# Side-chain substitutions in an antibody Fv directed at a heavy metal transport/detoxification protein

## The starting interface

The starting design is an antibody Fv that sits against the strands and C-terminal end of a heavy metal transport/detoxification protein from Bacillota. All structures and effects on binding described here are computed, not measured.

Target: MLKKLSIEGMTCNHCVKRVENGLSELPGVKSVKVNLGSKSALVETEGEFDIQLLFNAVDEAGYDLTNVEVL

Starting design: VH: QVQLQQSGPRLVRPSQTLSLTCAISGDSISSSDFIWSWIRQSPSRGLEWLGRTLYLNDWKDDYAVSVKSRITVNPDTSRNQFTLQLNSVTPEDTALYYCARTDIGSSEGVVTFDYWGQGTLVTVSS VL: QSALTQPASVSGSPGQSITISCTGTSSDIGGYDYVSWYQQHPDKAPKVLLYEVSKRPSGVSSRFSGSKSGNTASLTISGLQAEDQADYHCSSFSSEYLYVFGGGTKLTVL

Structure prediction before any mutation:
Amino acid sequence: MLKKLSIEGMTCNHCVKRVENGLSELPGVKSVKVNLGSKSALVETEGEFDIQLLFNAVDEAGYDLTNVEVL
Amino acid sequence: QVQLQQSGPRLVRPSQTLSLTCAISGDSISSSDFIWSWIRQSPSRGLEWLGRTLYLNDWKDDYAVSVKSRITVNPDTSRNQFTLQLNSVTPEDTALYYCARTDIGSSEGVVTFDYWGQGTLVTVSS
Amino acid sequence: QSALTQPASVSGSPGQSITISCTGTSSDIGGYDYVSWYQQHPDKAPKVLLYEVSKRPSGVSSRFSGSKSGNTASLTISGLQAEDQADYHCSSFSSEYLYVFGGGTKLTVL
């Protein structure tokens, strides 16, 4: 399952790394790529996945997850 | 700007493999901002999505259930193109075939096909 | 299996408004706000008119508007013009099939 995350507050490559690390540590996440220019992340998840985990991880990294779109 | 240029044969015999190519200019096929799809159109079934490929650390593909046993979509980064291969064709595969792009890196509709190739009418007949 | 239902044809006179329906299920139109509409003139590829139910890409006339209620999305074309004569296709994300399309609607401007 592929998801696009819209993330506000990322302003530098340091921000990107924190978000990538936080998302990659989640159980059920297979792949992560954060794009600073588009203020987004692509996340590949296994099976049924609780999207609240995505909100929590981005919040814990210090940023605001404003939208999750299935692809 | 962005252009999708299709090529391939227009006549294919039953039981053979249909093979089409979509060459991309203006974008990189390996950009994670884009999904590349094949869609076909026939009078009886209208528009029908067949499959897609995208790059996310490696190549990911998804295929429509109706064709998943016969279809392959292959990216070719060296030529900046992607191909459709549809095996074991029957006359029901006669259609106008399009390649199309989805821009998932912008805010304009992550499930919308914003650029299309010119279309290739493929006839499957003996 | 999953094809969205559109009327086969609709017609209207120049200056009138018409609406084209697109009906699906809770696994596509009802469950997501990812409805798109495409205009297709003869011998041309489809062109995006609307995305995310009601949003217009740059360069698309405000005469085209969209909405949805439950499992049904609608495209409304106001102030019909001769060049609006075309085929119109709806599409949606589907949790079961990824992408589903309607059967298409031929609009005739009389």

Numbering is sequential along each chain and follows no antibody scheme. Binder residues are marked heavy or light.

In CDR-H1, heavy Ser32 rests against target Lys33, and heavy Asp33 hydrogen-bonds to target Asn35. In CDR-H2, heavy Arg52 hydrogen-bonds to the backbone of target Leu71, heavy Leu54 meets target Leu2, heavy Leu56 lies across target Ser31, Lys33 and Leu42, and heavy Lys60 forms a salt bridge with target Glu44.

In CDR-H3, the backbones of heavy Ile104 and Ser106 hydrogen-bond to target Lys4. Heavy Ile104 also contacts target Leu42 and Leu71, while heavy Val110, light Tyr34 and light Phe93 together cover target Glu69 to Leu71. Light Glu52 lies near the like charge of target Glu69.

## CDR-H2 and its surroundings

Heavy Asn57Phe + heavy Val110Pro leaves predicted target engagement comparable to that of the starting design. Heavy Asn57 only grazes target Ser31 and Val32, whereas the phenylalanine lies against target Val32 and Lys33. Proline, compact and nonpolar like valine, retains the contacts with target Glu69 and Leu71. Hydrogen bonds also appear from heavy Ser32 to target Lys33 and from light Tyr34 to the target Val70 backbone. These additions bring no evident benefit, and neither substitution is kept.

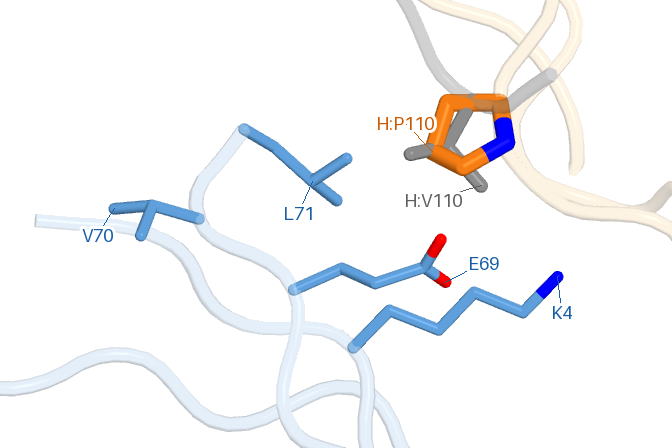
Heavy Val110Pro beside target Glu69, Val70 and Leu71, with the old side chain in gray, the new one in orange and target residues in blue. Dashes in these pictures mark polar contacts in a single prediction; the text counts only contacts that most of the models share.

Heavy Leu56Tyr + heavy Val110Tyr appears highly detrimental to modelled binding. This candidate cannot be placed reliably on the target, so its contacts are unknown. Both original side chains lie directly against the target and may occupy spaces too small for an aromatic ring.

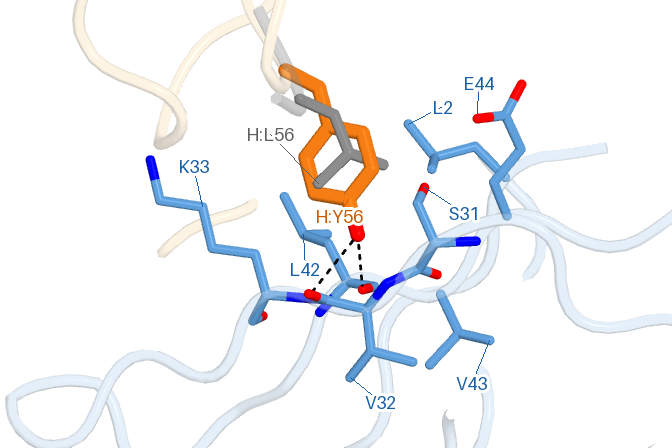
Heavy Leu56Tyr with target Ser31, Lys33 and Leu42.

Relative to the best design so far, heavy Ser32Glu + heavy Leu56Gln is predicted to make the Fv a much poorer binder. Glutamate could in principle pair with target Lys33, but no dependable structure supports this. Glutamine puts a polar amide where leucine meets target Leu42, possibly sacrificing hydrophobic contact.

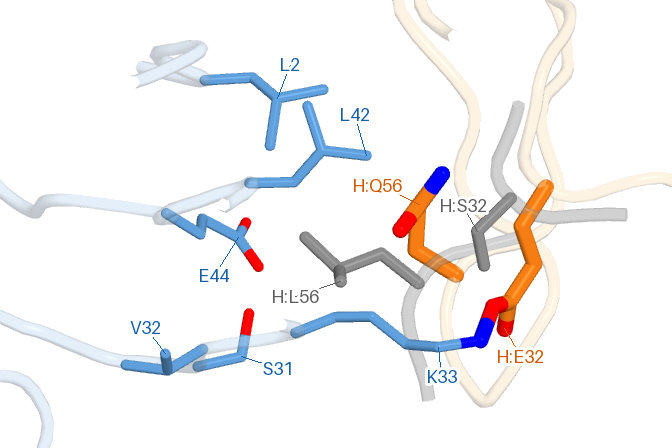
Heavy Ser32Glu + heavy Leu56Gln with target Ser31, Lys33 and Leu42.

The Fv with heavy Asn57Trp + heavy Lys60His is expected to bind less avidly than the best design so far. Its placement is uncertain, but histidine, shorter than lysine and mostly neutral, is unlikely to preserve the salt bridge to target Glu44. The bulky tryptophan may also contribute.

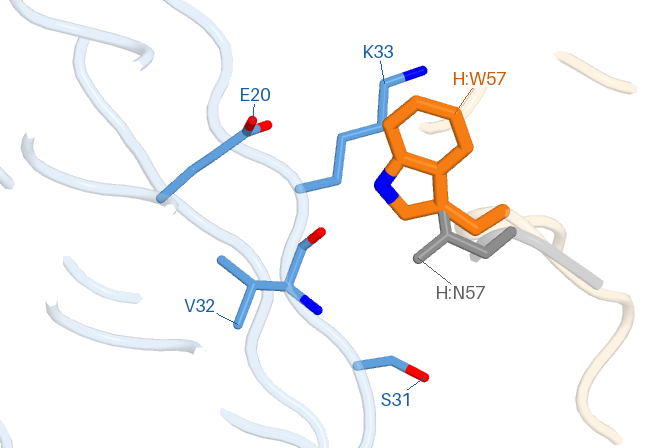
Heavy Asn57Trp, overlaid on the earlier design's pose, near target Ser31, Val32 and Lys33.

If the Fv takes on heavy Ser32Asp + heavy Tyr55Asp, its engagement is predicted to be severely impaired. No clear binding mode emerges. Heavy Ser32 originally touches target Lys33, while heavy Tyr55 has no steady target partner, so any cost of losing the ring may be indirect, perhaps through loop shape.

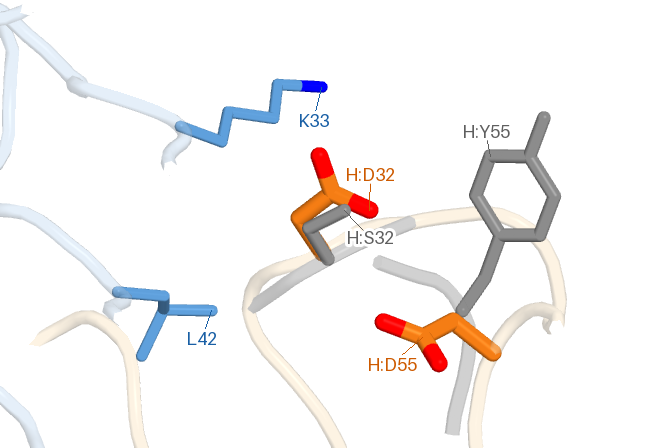
Heavy Ser32Asp + heavy Tyr55Asp, overlaid on the earlier pose, near target Lys33 and Leu42.

Heavy Leu56Ser + light Phe93Ile greatly reduces computed engagement. The new contacts are unresolved, but both side chains shrink. Serine probably cannot span target Ser31, Lys33 and Leu42, and isoleucine may cover target Val70 and Leu71 less fully than the ring does. The starting design remains the best design so far.

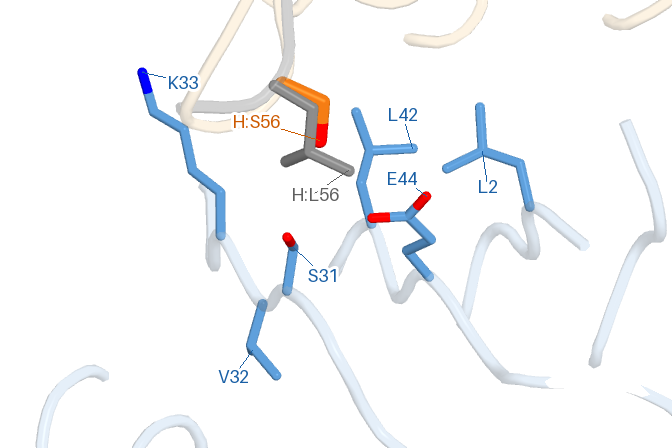
Heavy Leu56Ser, overlaid on the earlier pose, near target Ser31, Lys33 and Leu42.

## The target's C-terminal end and the Lys33 strand

Heavy Ser106Thr + heavy Val110Glu appears detrimental to predicted binding. Without a reliable complex, the cause is conjectural. Glutamate brings negative charge to a position touching target Glu69, and the branched threonine could disturb the backbone hydrogen bond to target Lys4.

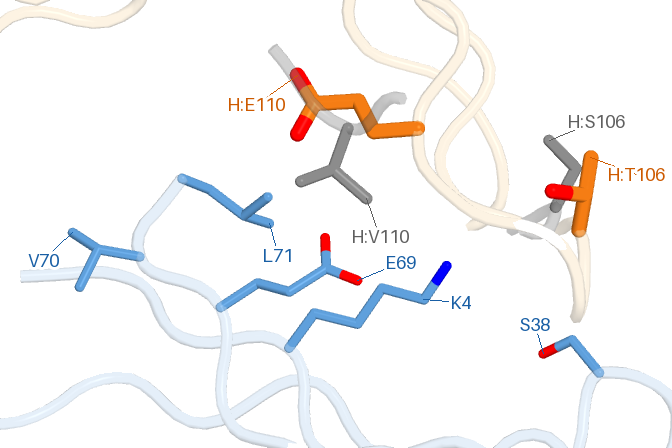
Heavy Ser106Thr + heavy Val110Glu with target Lys4, Glu69 and Leu71.

Heavy Arg52Asn + light Tyr32Ala makes the Fv a far poorer predicted binder than the best design so far. Its orientation is ill defined. Asparagine is probably too short to reach the target Leu71 backbone as arginine does, and alanine removes a ring that brushes target Val70.

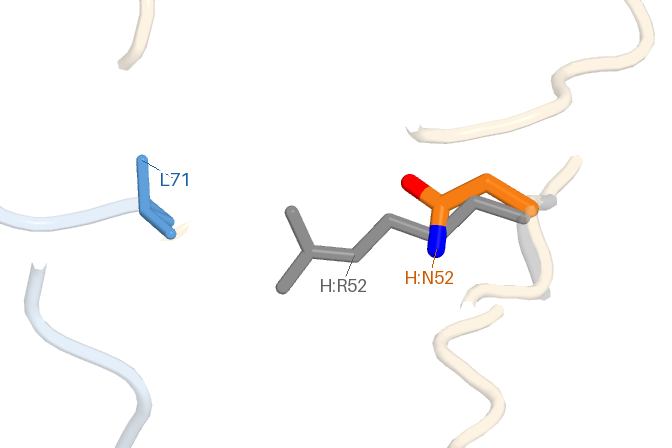
Heavy Arg52Asn, overlaid on the earlier pose, near target Leu71.

The Fv with heavy Asp33Glu + heavy Ile104Asp is expected to bind much less avidly. No trustworthy geometry results, but aspartate would place a charge against hydrophobic target Leu42 and Leu71. The longer glutamate might also misalign the hydrogen bond to target Asn35.

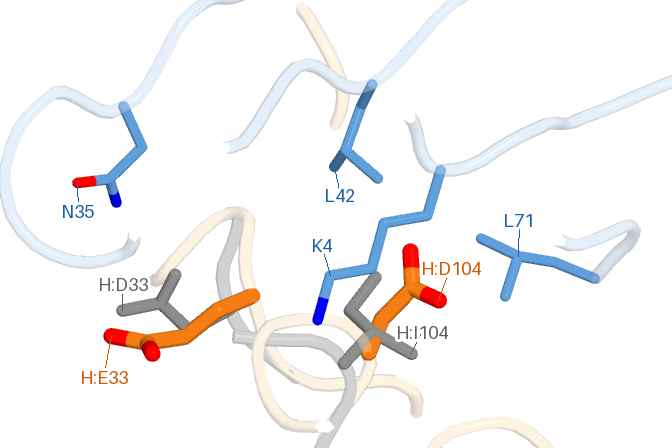
Heavy Asp33Glu + heavy Ile104Asp, overlaid on the earlier pose, near target Asn35, Leu42 and Leu71.

If the Fv acquires heavy Asp33Asn + heavy Arg52Tyr, its modelled engagement is strongly impaired. Both substitutions alter hydrogen-bonding groups, those serving target Asn35 and the target Leu71 backbone. The complex is too uncertain to show whether either bond survives.

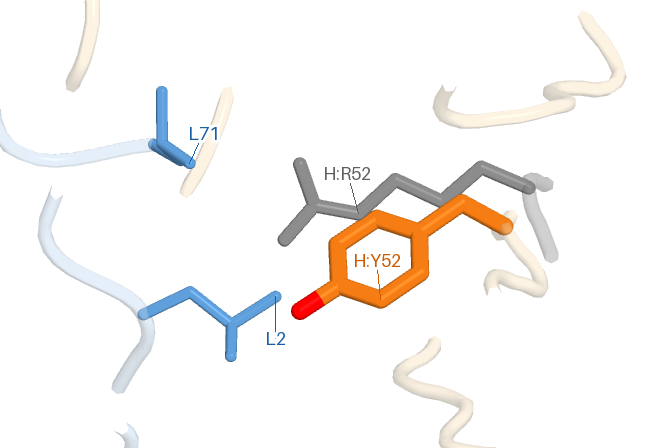
Heavy Arg52Tyr with target Leu2 and Leu71.

Heavy Ser32Arg + light Tyr32Ser sharply lowers predicted engagement. The candidate has no settled position, and it gives up the ring near target Val70. Arginine might repel target Lys33, but candidates with acidic replacements for heavy Ser32 also fare badly, so that repulsion cannot explain the whole pattern.

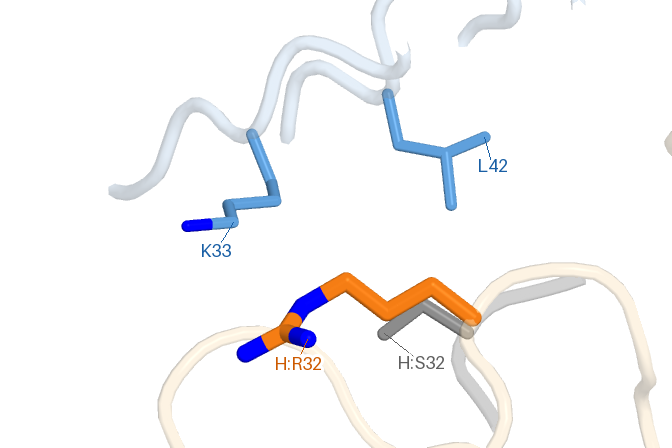
Heavy Ser32Arg with target Lys33 and Leu42.

Heavy Arg52Val + heavy Ser106Arg appears very damaging to computed binding. Contacts cannot be assigned, but a valine side chain cannot hydrogen-bond to the target Leu71 backbone. The new arginine may also crowd the loop near target Lys4.

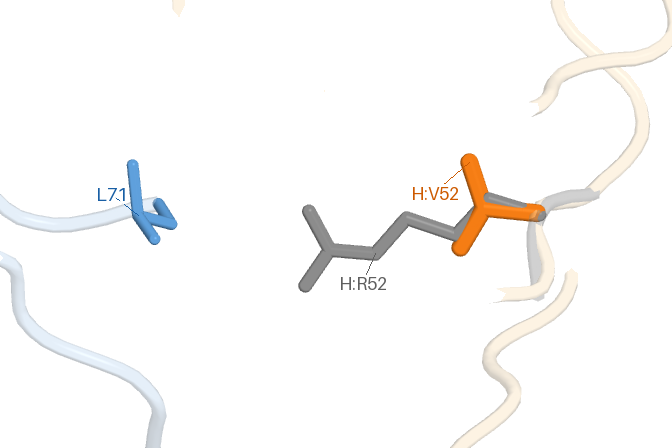
Heavy Arg52Val, overlaid on the earlier pose, near target Leu71.

Heavy Leu56Glu + light Tyr32Trp is predicted to yield a much poorer binder than the best design so far. Although the geometry is undetermined, it would put a charge near target Leu42 and a larger ring near target Val70. Each replacement of heavy Leu56 accompanies a large loss, suggesting that leucine fits this site, though none is tested alone. No substitution up to this point is carried forward.

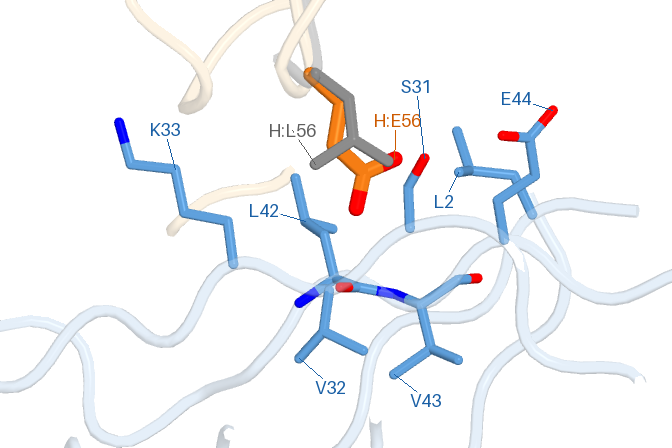
Heavy Leu56Glu with target Ser31, Lys33, Leu42 and Glu44.

## CDR-H3 and the adjoining light-chain loops

The Fv with heavy Ser106Gly + heavy Glu108Asp is expected to bind more avidly than the best design so far. Glycine keeps the backbone hydrogen bond to target Lys4, and neither acid at heavy position 108 contacts the target consistently. Light Tyr34 gains packing against target Val70 and a hydrogen bond to its backbone, while heavy Val110 loses contact with target Glu69. Glycine may let the loop settle in a way that threonine and arginine do not, although its effect is not isolated. Both substitutions are kept.

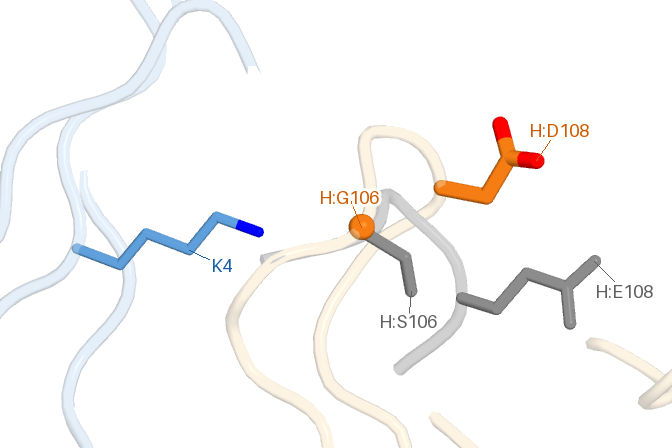
Heavy Ser106Gly + heavy Glu108Asp with target Lys4.

If this design takes on heavy Ser107Val + light Leu98His, its engagement is predicted to be enhanced. Heavy Ser107 has no stable partner, whereas valine rests against target Ser38. The histidine gives up the leucine's marginal contact with target Leu71. The added packing is a plausible source of the gain, but either substitution could contribute, and both are carried forward.

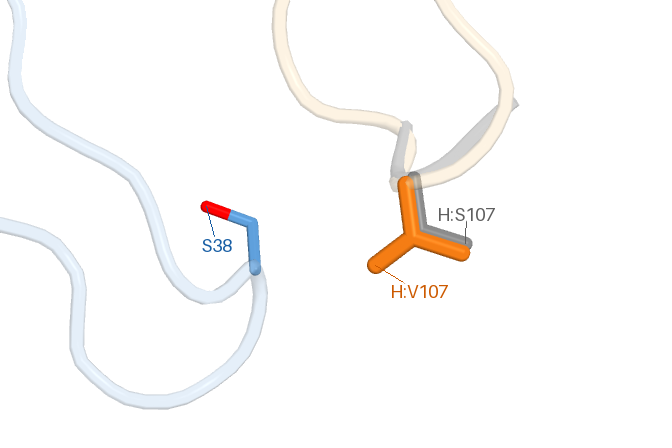
Heavy Ser107Val with target Ser38.

Heavy Gly109His + light Tyr34Met improves computed engagement relative to the best design so far. The glycine only skims target Lys4 and Glu69, whereas the histidine's backbone hydrogen-bonds to target Lys4. Methionine loses the tyrosine's hydrogen bond and scarcely reaches target Glu69 and Val70, while light Tyr32 now settles against target Val70. This mix of gains and losses does not fully explain the result. Both substitutions are kept.

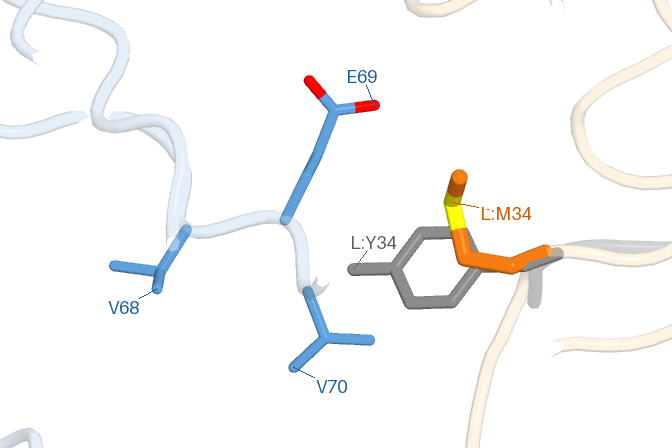
Light Tyr34Met with target Val68, Glu69 and Val70.

## The interface as a whole

The best design overall carries heavy Ser106Gly + heavy Ser107Val + heavy Glu108Asp + heavy Gly109His + light Tyr34Met + light Leu98His. Its interface is modelled with confidence, and it is predicted to bind far better than the starting design.

Final design: VH: QVQLQQSGPRLVRPSQTLSLTCAISGDSISSSDFIWSWIRQSPSRGLEWLGRTLYLNDWKDDYAVSVKSRITVNPDTSRNQFTLQLNSVTPEDTALYYCARTDIGGVDHVVTFDYWGQGTLVTVSS VL: QSALTQPASVSGSPGQSITISCTGTSSDIGGYDMVSWYQQHPDKAPKVLLYEVSKRPSGVSSRFSGSKSGNTASLTISGLQAEDQADYHCSSFSSEYHYVFGGGTKLTVL

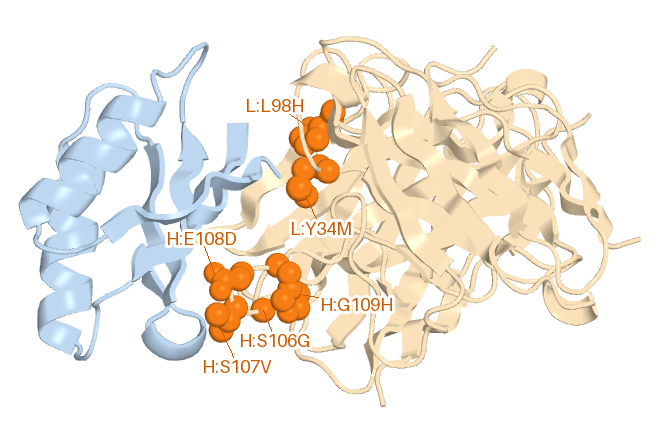
The whole final complex, with the target in pale blue, the binder in pale orange and side chains that differ from the start as orange spheres.

The predictions favor hydrophobic cover for target Leu2, Leu42, Val70 and Leu71, supplied by aliphatic heavy Ile35, Leu54, Leu56, Ile104 and Val110 and aromatic light Tyr32 and Phe93. Around this patch, they favor a small heavy Ser32 and the polar pairings of heavy Asp33 with target Asn35, heavy Arg52 with the target Leu71 backbone, and heavy Lys60 with target Glu44.

Every predicted gain includes a change within heavy positions 106 to 109. The favored loop presents its backbone to target Lys4 at heavy Ile104, Gly106 and His109, and sets heavy Val107 against target Ser38. Like charges persist between heavy Asp108 and target Glu8 and between light Glu52 and target Glu69, and the value of removing them is untested.

Because all substitutions come in pairs, preferences at single positions remain inferences. With that limit, the predictions argue against charge at heavy positions 32, 56, 104 and 110, tyrosine at heavy positions 56 and 110, smaller side chains in place of heavy Leu56 or light Phe93, and replacement of heavy Asp33, Arg52 or Lys60.